Shaping a nanobody against a bacterial MbtH domain-containing protein

The starting design is a nanobody whose three binding loops, CDR1, CDR2 and CDR3, rest against a bacterial MbtH domain-containing protein. All structures and binding effects here come from computation rather than experiment.

Target: MSWGDETTVFDVVINHEEQYSIWPSYKPIPEGWRAVGRQGPKAECLAYIDEVWTDMRPLSLRRAMEAREAGGDAPAAQ

Starting nanobody: DVQLQESGGGLVQAGGSLRLSCAASGSISSFILLGWWRQAPGKEREFVARINTLGSSRLADSVKGRFTISIDSAENTLALQMNRLKPEDTAVYYCFASHLDTYWGQGTQVTVSS

Structure prediction before any mutation:
């Protein structure tokens, strides 16, 4: 087990493609990411991500595949 | 940039086993989530398995009980143990690793003959 990781508070963060990660709460969140409002030790943030990030395809790909299933054959996002 | 390289693919008879490995150019401990997707000819890529860096794993229903995903910290590799292989497991298998960005390998072919 990592000593520092147990005491560090992380934010769960999300990007516009509905992909998730974690980020130390004491650092500015990187451009392109925003906090989802869940904070805590690394293990709690990872458990939350396991629960909510069930479809790992980027959002743009999901939309392209849904359009294809609806009778359109749209390519994945560029 | 992180580079991922799969190995361990090949031709195997139905019922057989293969172990895939994925090597990363950087430490795999820098990611929060790693895993495998696959793509059969003429089909979309599909999820196979993922593991977070605390050892919690999830597998697709189609491979549960047959595949096991693991991290080997000493070798800095992600592994997929595939047992009781079926022809429908035939695909190119891609590893991925994620922290902020998601990185993908180039894929390794697995072919299961009947």
């Amino acid at each position: 087990m990592s000593w520092g990781d147990e005491t560090t508070v992380f934010d769960v963060v999300i990007n516009h493609e509905e992909q998730y990660s974690i980020w130390p709460s004491y650092k500015p969140i990187p451009e392109g990411w925003r906090a989802v409002g869940r904070q805590g030790p690394k293990a709690e943030c990872l458990a939350y991500i396991d629960e909510v990030w069930t479809d790992m395809r980027p959002l743009s790909l999901r939309r392209a595949m849904e359009a294809r299933e609806a009778g359109g054959d749209a390519p994945a996002a560029q | 940039d992180v580079q991922l390289q799969e190995s361990g693919g090949g031709l195997v008879q139905a019922g057989g086993s293969l172990r895939l490995s994925c090597a990363a150019s950087g430490s795999i401990s820098s990611f929060i989530l790693l895993g495998w997707w696959r793509q059969a000819p003429g089909k979309e890529r599909e999820f196979v398995a993922r593991i977070n860096t605390l050892g919690s794993s999830r597998l697709a229903d189609s491979v549960k009980g047959r595949f096991t995903i693991s991290i080997d910290s000493a070798e800095n590799t992600l592994a997929l143990q595939m047992n009781r292989l079926k022809p429908e497991d035939t695909a190119v298998y891609y590893c991925f690793a994620s922290h902020l960005d998601t990185y993908w390998g180039q894929g390794t072919q697995v072919t299961v003959s009947s």

Numbering is sequential along each chain, and residues are the nanobody's unless marked as the target's. CDR1 lies against target Ile22, Leu46 and Trp53, CDR2 along the helix carrying target Asp50, and CDR3 beside the strand holding target Ser21 and Trp23. In the framework, Trp37 touches target Met56 and Glu44 pairs with target Arg68. Each mutant is built on and compared with the current lead, initially this design.

1. What follows from changing arginine 50 to phenylalanine and leucine 100 to tyrosine? Arg50 (CDR2) hydrogen-bonds to the backbone of target Asp50 and Trp53 and touches target Met56; Leu100 (CDR3) contacts target Ser21, Trp23 and Trp33. Prediction: Computed binding goes down sharply, with no reliable pose. Phenylalanine cannot supply arginine's hydrogen bonds, though either mutation could be responsible.

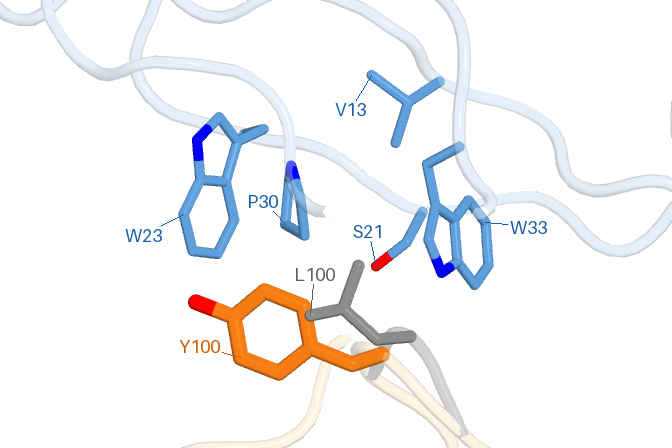
Leucine 100 to tyrosine, overlaid on the starting pose near target Trp23 and Trp33, with the old side chain gray, the new orange and target residues blue. The close-ups each come from a single predicted structure, whose polar contacts are dashed; the text follows the consensus of the predictions, so the two can differ.

2. How about leucine 33 to isoleucine, histidine 99 to phenylalanine and threonine 102 to lysine? Leu33 (CDR1) rests on target Trp53 and Met56; in CDR3, His99 hydrogen-bonds to target Ser21 and Thr102 grazes target Gln19. Prediction: Computed binding goes up, making this the current lead. Ile33 keeps its partners, and Lys102 also brushes target Met56. Phe99 bonds to target Ser21 through backbone and meets target Trp23, while Leu100 trades its Ser21 bond for target Pro30. Aromatic packing may help, but the mutations share the credit.

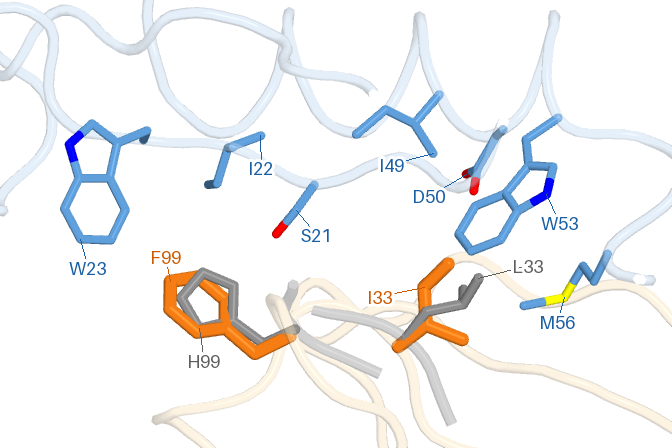
Histidine 99 to phenylalanine and leucine 33 to isoleucine, near target Trp23 and Trp53.

3. What do arginine 50 to glutamate and leucine 54 to isoleucine do? Arg50 bonds to target backbone, and Leu54 (CDR2) leans on target Ala43 and Leu46. Prediction: The pair is expected to weaken binding greatly, leaving placement uncertain. Glutamate beside target Asp50 plausibly brings charge repulsion.

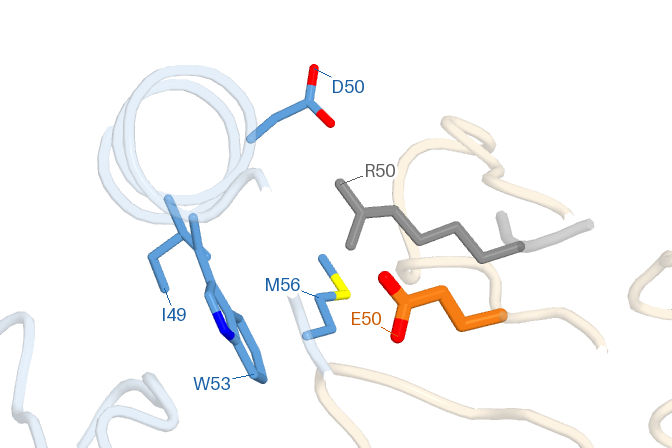
Arginine 50 to glutamate, near target Asp50 and Trp53.

4. What about threonine 53 to serine, serine 56 to isoleucine and leucine 100 to phenylalanine? In CDR2, Thr53 skims target Lys42 and Leu46, and Ser56 hydrogen-bonds to target Asp50; Leu100 touches target Trp23, Pro30 and Trp33. Prediction: Computed binding goes far down. Phe100 adds contact with target Ser21. Ile56 rests on target Asp50, which gains a salt bridge with Arg50 but loses hydrogen bonds from positions 52, 56 and 58. Crowding that acid may be costly.

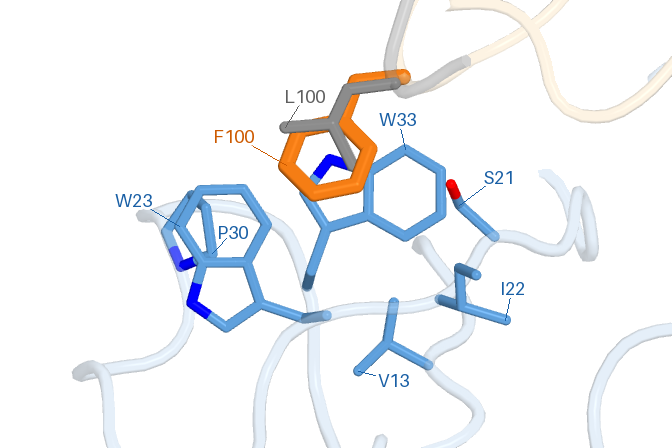
Leucine 100 to phenylalanine, near target Trp23, Pro30 and Trp33.

5. How do serine 29 to arginine, arginine 50 to glycine and leucine 54 to tyrosine fare? Ser29 (CDR1) has no lasting contact, while Arg50 and Leu54 meet the target helix. Prediction: They are predicted to weaken binding severely, and no dependable pose emerges. Removing arginine's whole side chain is a likely contributor.

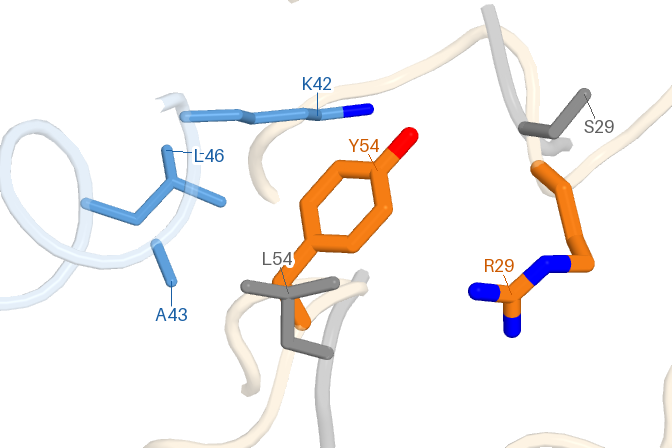
Leucine 54 to tyrosine and serine 29 to arginine, overlaid on the earlier pose with target Ala43 and Leu46.

6. What happens with serine 29 to threonine and asparagine 52 to aspartate? Ser29 sits free; Asn52 (CDR2) hydrogen-bonds to target Asp50. Prediction: Computed binding goes down steeply, without a settled pose. A hydrogen-bond donor becomes an acid facing another acid, probably an unfavorable exchange.

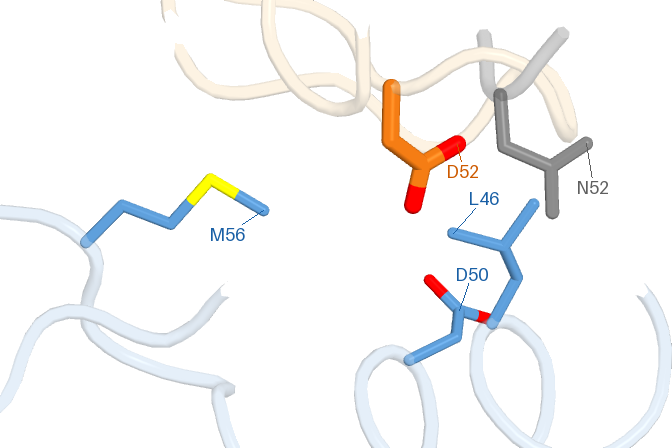
Asparagine 52 to aspartate, near target Leu46 and Asp50.

7. What comes of asparagine 52 to serine and arginine 58 to histidine? Both CDR2 residues hydrogen-bond to target Asp50, Arg58 to its backbone. Prediction: Computed binding goes down a long way, and the pose is doubtful. The shorter side chains may not reach their partner.

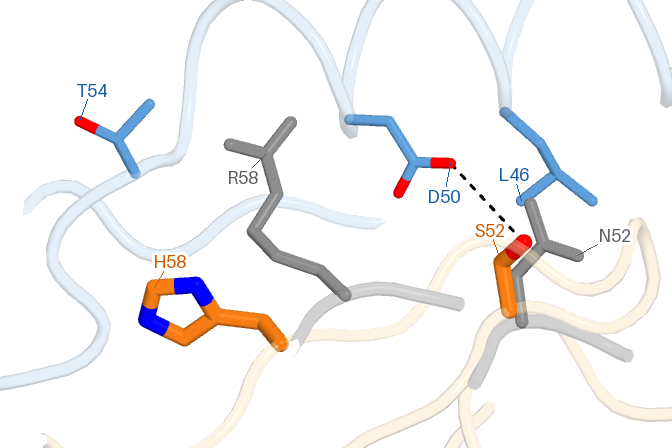
Arginine 58 to histidine and asparagine 52 to serine, near target Asp50.

8. What about leucine 54 to isoleucine with phenylalanine 99 to methionine? Leu54 covers target Ala43 and Leu46; Phe99 lies against target Trp23. Prediction: The mutations are expected to weaken binding heavily. Ile54 keeps its partners, while Met99 leaves target Trp23 for target Met1 and Trp3. Target Asp50 exchanges its Asn52 bond for an Arg50 salt bridge. Lost ring packing may explain the drop.

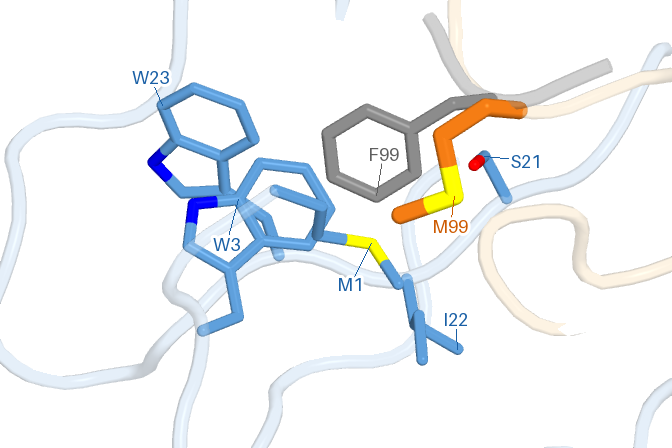
Phenylalanine 99 to methionine, near target Met1, Trp3 and Trp23.

9. How does leucine 54 to arginine work with lysine 102 to leucine? Leu54 touches target Ala43 and Leu46; Lys102 brushes target Gln19 and Met56. Prediction: Computed binding goes down. Arg54 loses target Ala43, Leu102 loses target Met56, and the backbone bond to target Ser21 shifts from Phe99 to Leu100. A long, charged side chain may suit the nonpolar helix patch poorly.

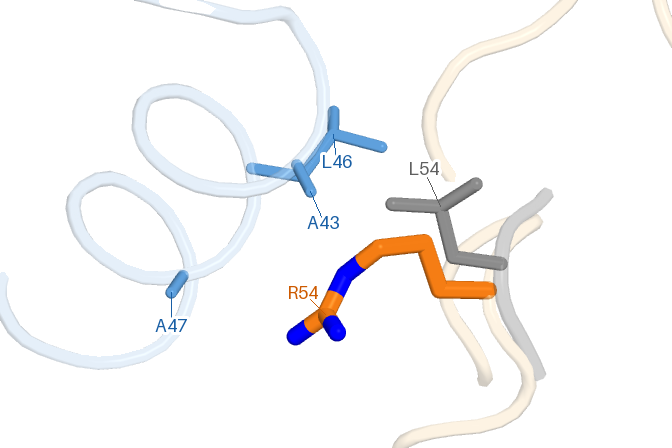
Leucine 54 to arginine, near target Ala43 and Leu46.

10. What results from serine 29 to glycine and isoleucine 32 to leucine? Ser29 lacks a steady partner; Ile32 (CDR1) nestles against target Ser21, Ile22 and Leu46. Prediction: Computed binding goes down markedly, with no trustworthy pose. The site may need isoleucine's branching, or glycine may loosen the loop.

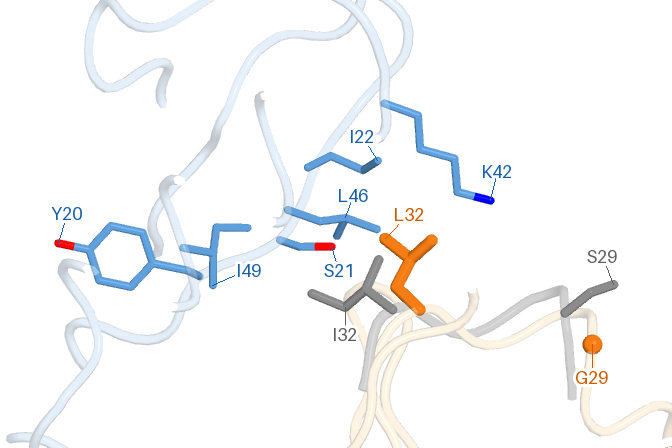
Isoleucine 32 to leucine and serine 29 to glycine, with target Ile22 and Leu46.

11. What do leucine 54 to isoleucine and serine 56 to valine bring? Leu54 meets target Ala43 and Leu46; Ser56 bonds to target Asp50. Prediction: Computed binding stays about level, and the current lead stands. Ile54 keeps its contacts and Val56 grazes target Asp50, where salt bridges from Arg50 and Arg58 perhaps offset lost hydrogen bonds. Ile54 thus seems tolerated, pointing to its companion mutations in mutants 3 and 8.

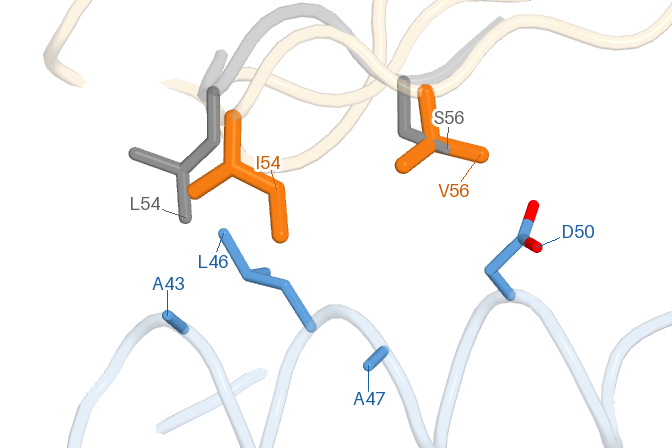
Leucine 54 to isoleucine and serine 56 to valine, near target Leu46 and Asp50.

12. What about isoleucine 33 to methionine and threonine 53 to glutamate? Ile33 sits on target Trp53 and Met56; Thr53 skims target Lys42 and Leu46. Prediction: This is predicted to weaken binding. Glu53 forms a salt bridge with target Lys42, as Arg50 does with target Asp50, but Met33 makes only glancing contact and Asn52 loses its hydrogen bond. The charge pairs apparently cannot compensate.

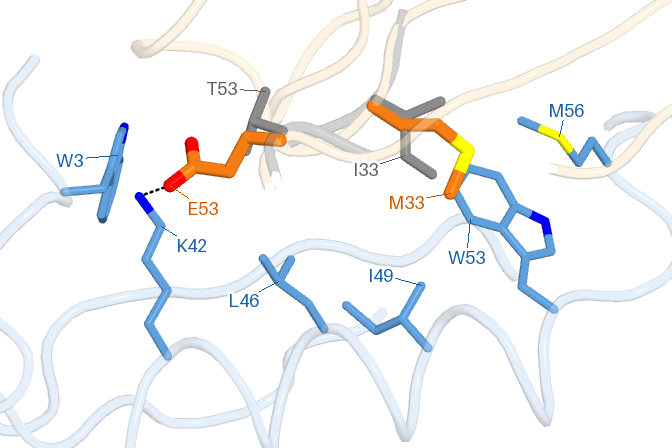
Isoleucine 33 to methionine and threonine 53 to glutamate, near target Lys42 and Trp53.

13. Where do arginine 58 to isoleucine and phenylalanine 96 to methionine take the design? Arg58 bonds to target Asp50's backbone; Phe96 (CDR3) presses on target Met56. Prediction: Computed binding goes up, and this becomes the current lead. Ile58 rests on target Asp50, while Met96 only brushes target Met56. Arg50 gains a salt bridge to target Asp50, and framework Glu44 and Arg45 touch target Met65 and Gln78. That bridge also appears in weaker mutants, so it cannot alone explain the gain.

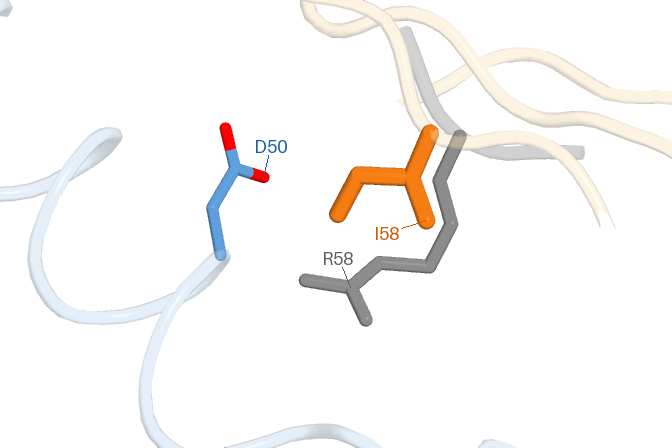
Arginine 58 to isoleucine, beside target Asp50.

14. How do isoleucine 32 to tryptophan, phenylalanine 99 to tryptophan and leucine 100 to threonine fare? Ile32 touches target Ser21, Ile22 and Leu46; Phe99 now meets target Met1, Trp3 and Trp23, and Leu100 target Trp33. Prediction: Computed binding goes down drastically, and placement is unresolved. The tryptophans may be too bulky, and threonine offers less nonpolar surface.

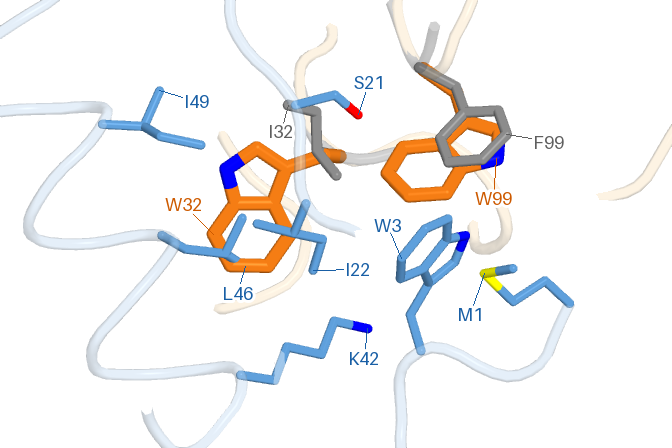
Isoleucine 32 and phenylalanine 99 to tryptophan, overlaid on the earlier pose near target Trp3 and Ile22.

15. What follows from serine 29 to aspartate and serine 98 to threonine? Ser29 has no steady contact; Ser98 (CDR3) grazes target Trp53. Prediction: They are predicted to strengthen binding, and the mutant becomes the current lead. Asp29 brushes target Trp3, Thr98 brushes target Met56, and Arg50 loses its bond to target Asp50's backbone. These contacts do not explain the gain.

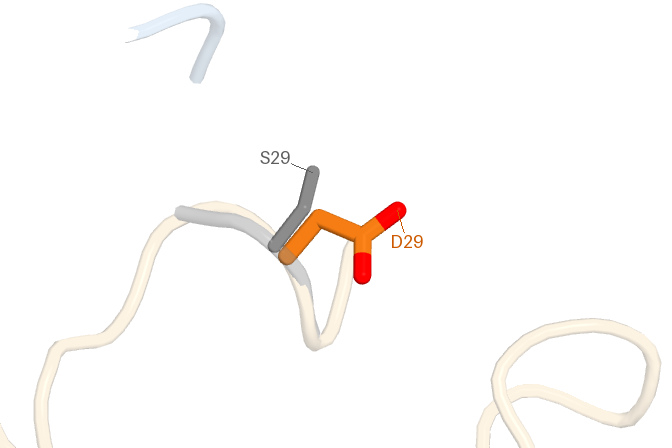
Serine 29 to aspartate, with no target residue close enough to draw.

16. What about isoleucine 32 to tryptophan, leucine 54 to asparagine and phenylalanine 99 to alanine? Ile32 and Leu54 share target Leu46, and Phe99 touches target Met1, Trp3 and Trp23. Prediction: Computed binding goes far down, with no convincing pose. Added bulk at 32 and lost nonpolar packing at 54 and 99 could each contribute.

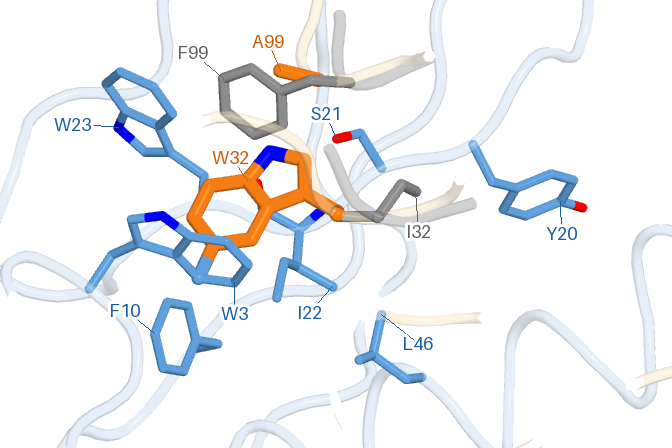
Isoleucine 32 to tryptophan and phenylalanine 99 to alanine, near target Ile22 and Trp23.

17. What happens with asparagine 52 to methionine and leucine 100 to valine? Asn52 touches target Leu46 and bonds to target Asp50; Leu100 meets target Trp33. Prediction: The pair is expected to weaken binding greatly, leaving the pose uncertain. Methionine cannot donate that hydrogen bond, and valine may fall short of the ring.

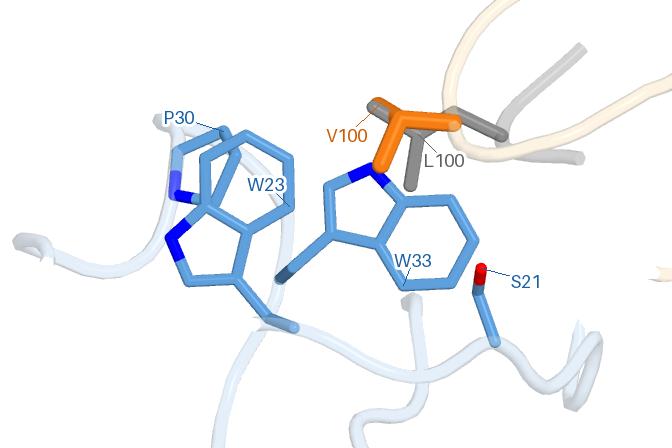
Leucine 100 to valine, near target Trp23 and Trp33.

18. What do aspartate 29 to tryptophan, phenylalanine 31 to valine and isoleucine 33 to proline do to CDR1? Asp29 and Phe31 graze target Trp3; Ile33 rests on target Trp53 and Met56. Prediction: Computed binding goes down steeply, without a reliable pose. Proline restricts the backbone and may distort the loop.

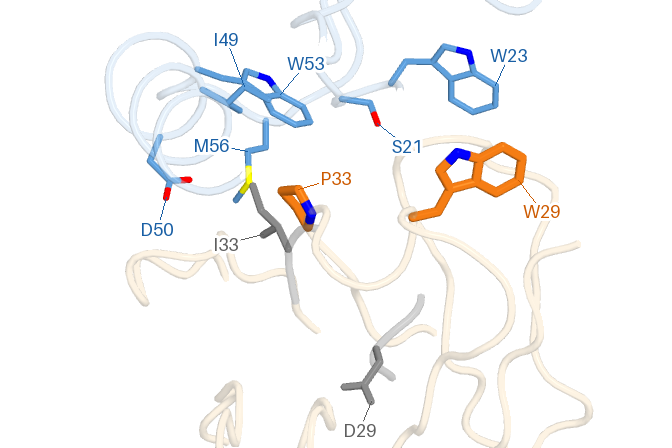
Isoleucine 33 to proline and aspartate 29 to tryptophan, with target Trp53 and Met56.

19. How about arginine 50 to lysine and threonine 98 to valine? Arg50 pairs with target Asp50, bonds to target Trp53's backbone and touches target Met56, which Thr98 brushes. Prediction: Computed binding goes down sharply, and no pose is secure. Lysine keeps the charge but lacks arginine's flat, hydrogen-bonding tip, which may matter, although Val98 could share the blame.

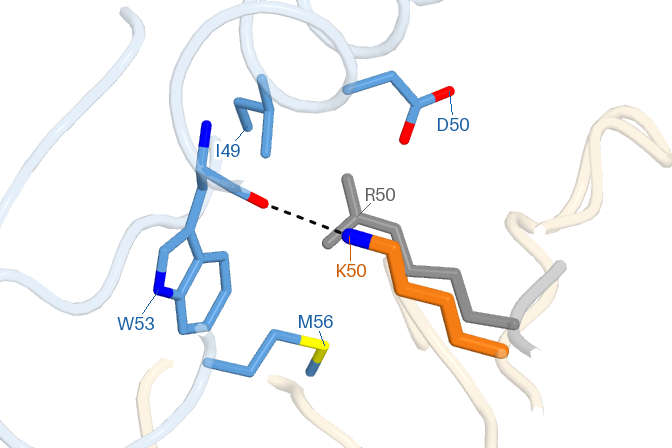
Arginine 50 to lysine, near target Asp50, Trp53 and Met56.

The best design is mutant 15, which also carries the mutations of mutants 2 and 13. It has a confidently modelled interface and is predicted to bind far more strongly than the start.

Final nanobody: DVQLQESGGGLVQAGGSLRLSCAASGSIDSFIILGWWRQAPGKEREFVARINTLGSSILADSVKGRFTISIDSAENTLALQMNRLKPEDTAVYYCMATFLDKYWGQGTQVTVSS

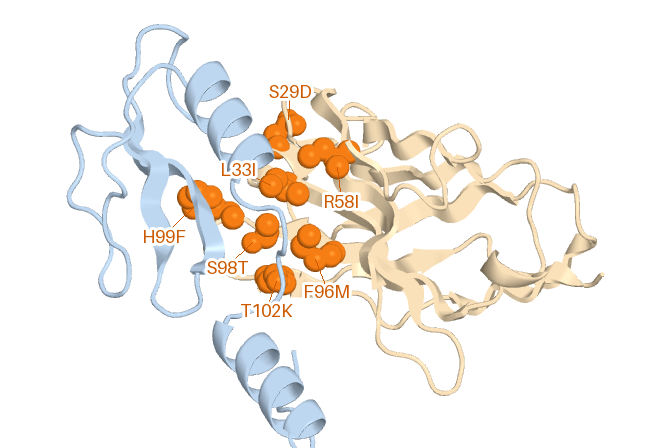
The final complex, target pale blue and nanobody pale orange, with side chains that differ from the start as orange spheres.

The predictions favor well-fitted nonpolar side chains: Ile32 against target Ile22 and Leu46, Ile33 on target Trp53 and Met56, leucine or isoleucine at 54 on target Ala43 and Leu46, Phe99 among target Trp3 and Trp23, and Leu100 on target Trp33. Around target Asp50 they favor Arg50 and Asn52 as polar partners, with Ile58 alongside and some latitude at 56. At the edges, Lys102 hydrogen-bonds to target Gln19 and Glu44 pairs with target Arg68.

They argue against replacing Arg50 or Asn52, especially with acids, and against tryptophan at 32, proline at 33 or losing the ring at 99. Because mutations always come in groups here, each of these preferences is an inference.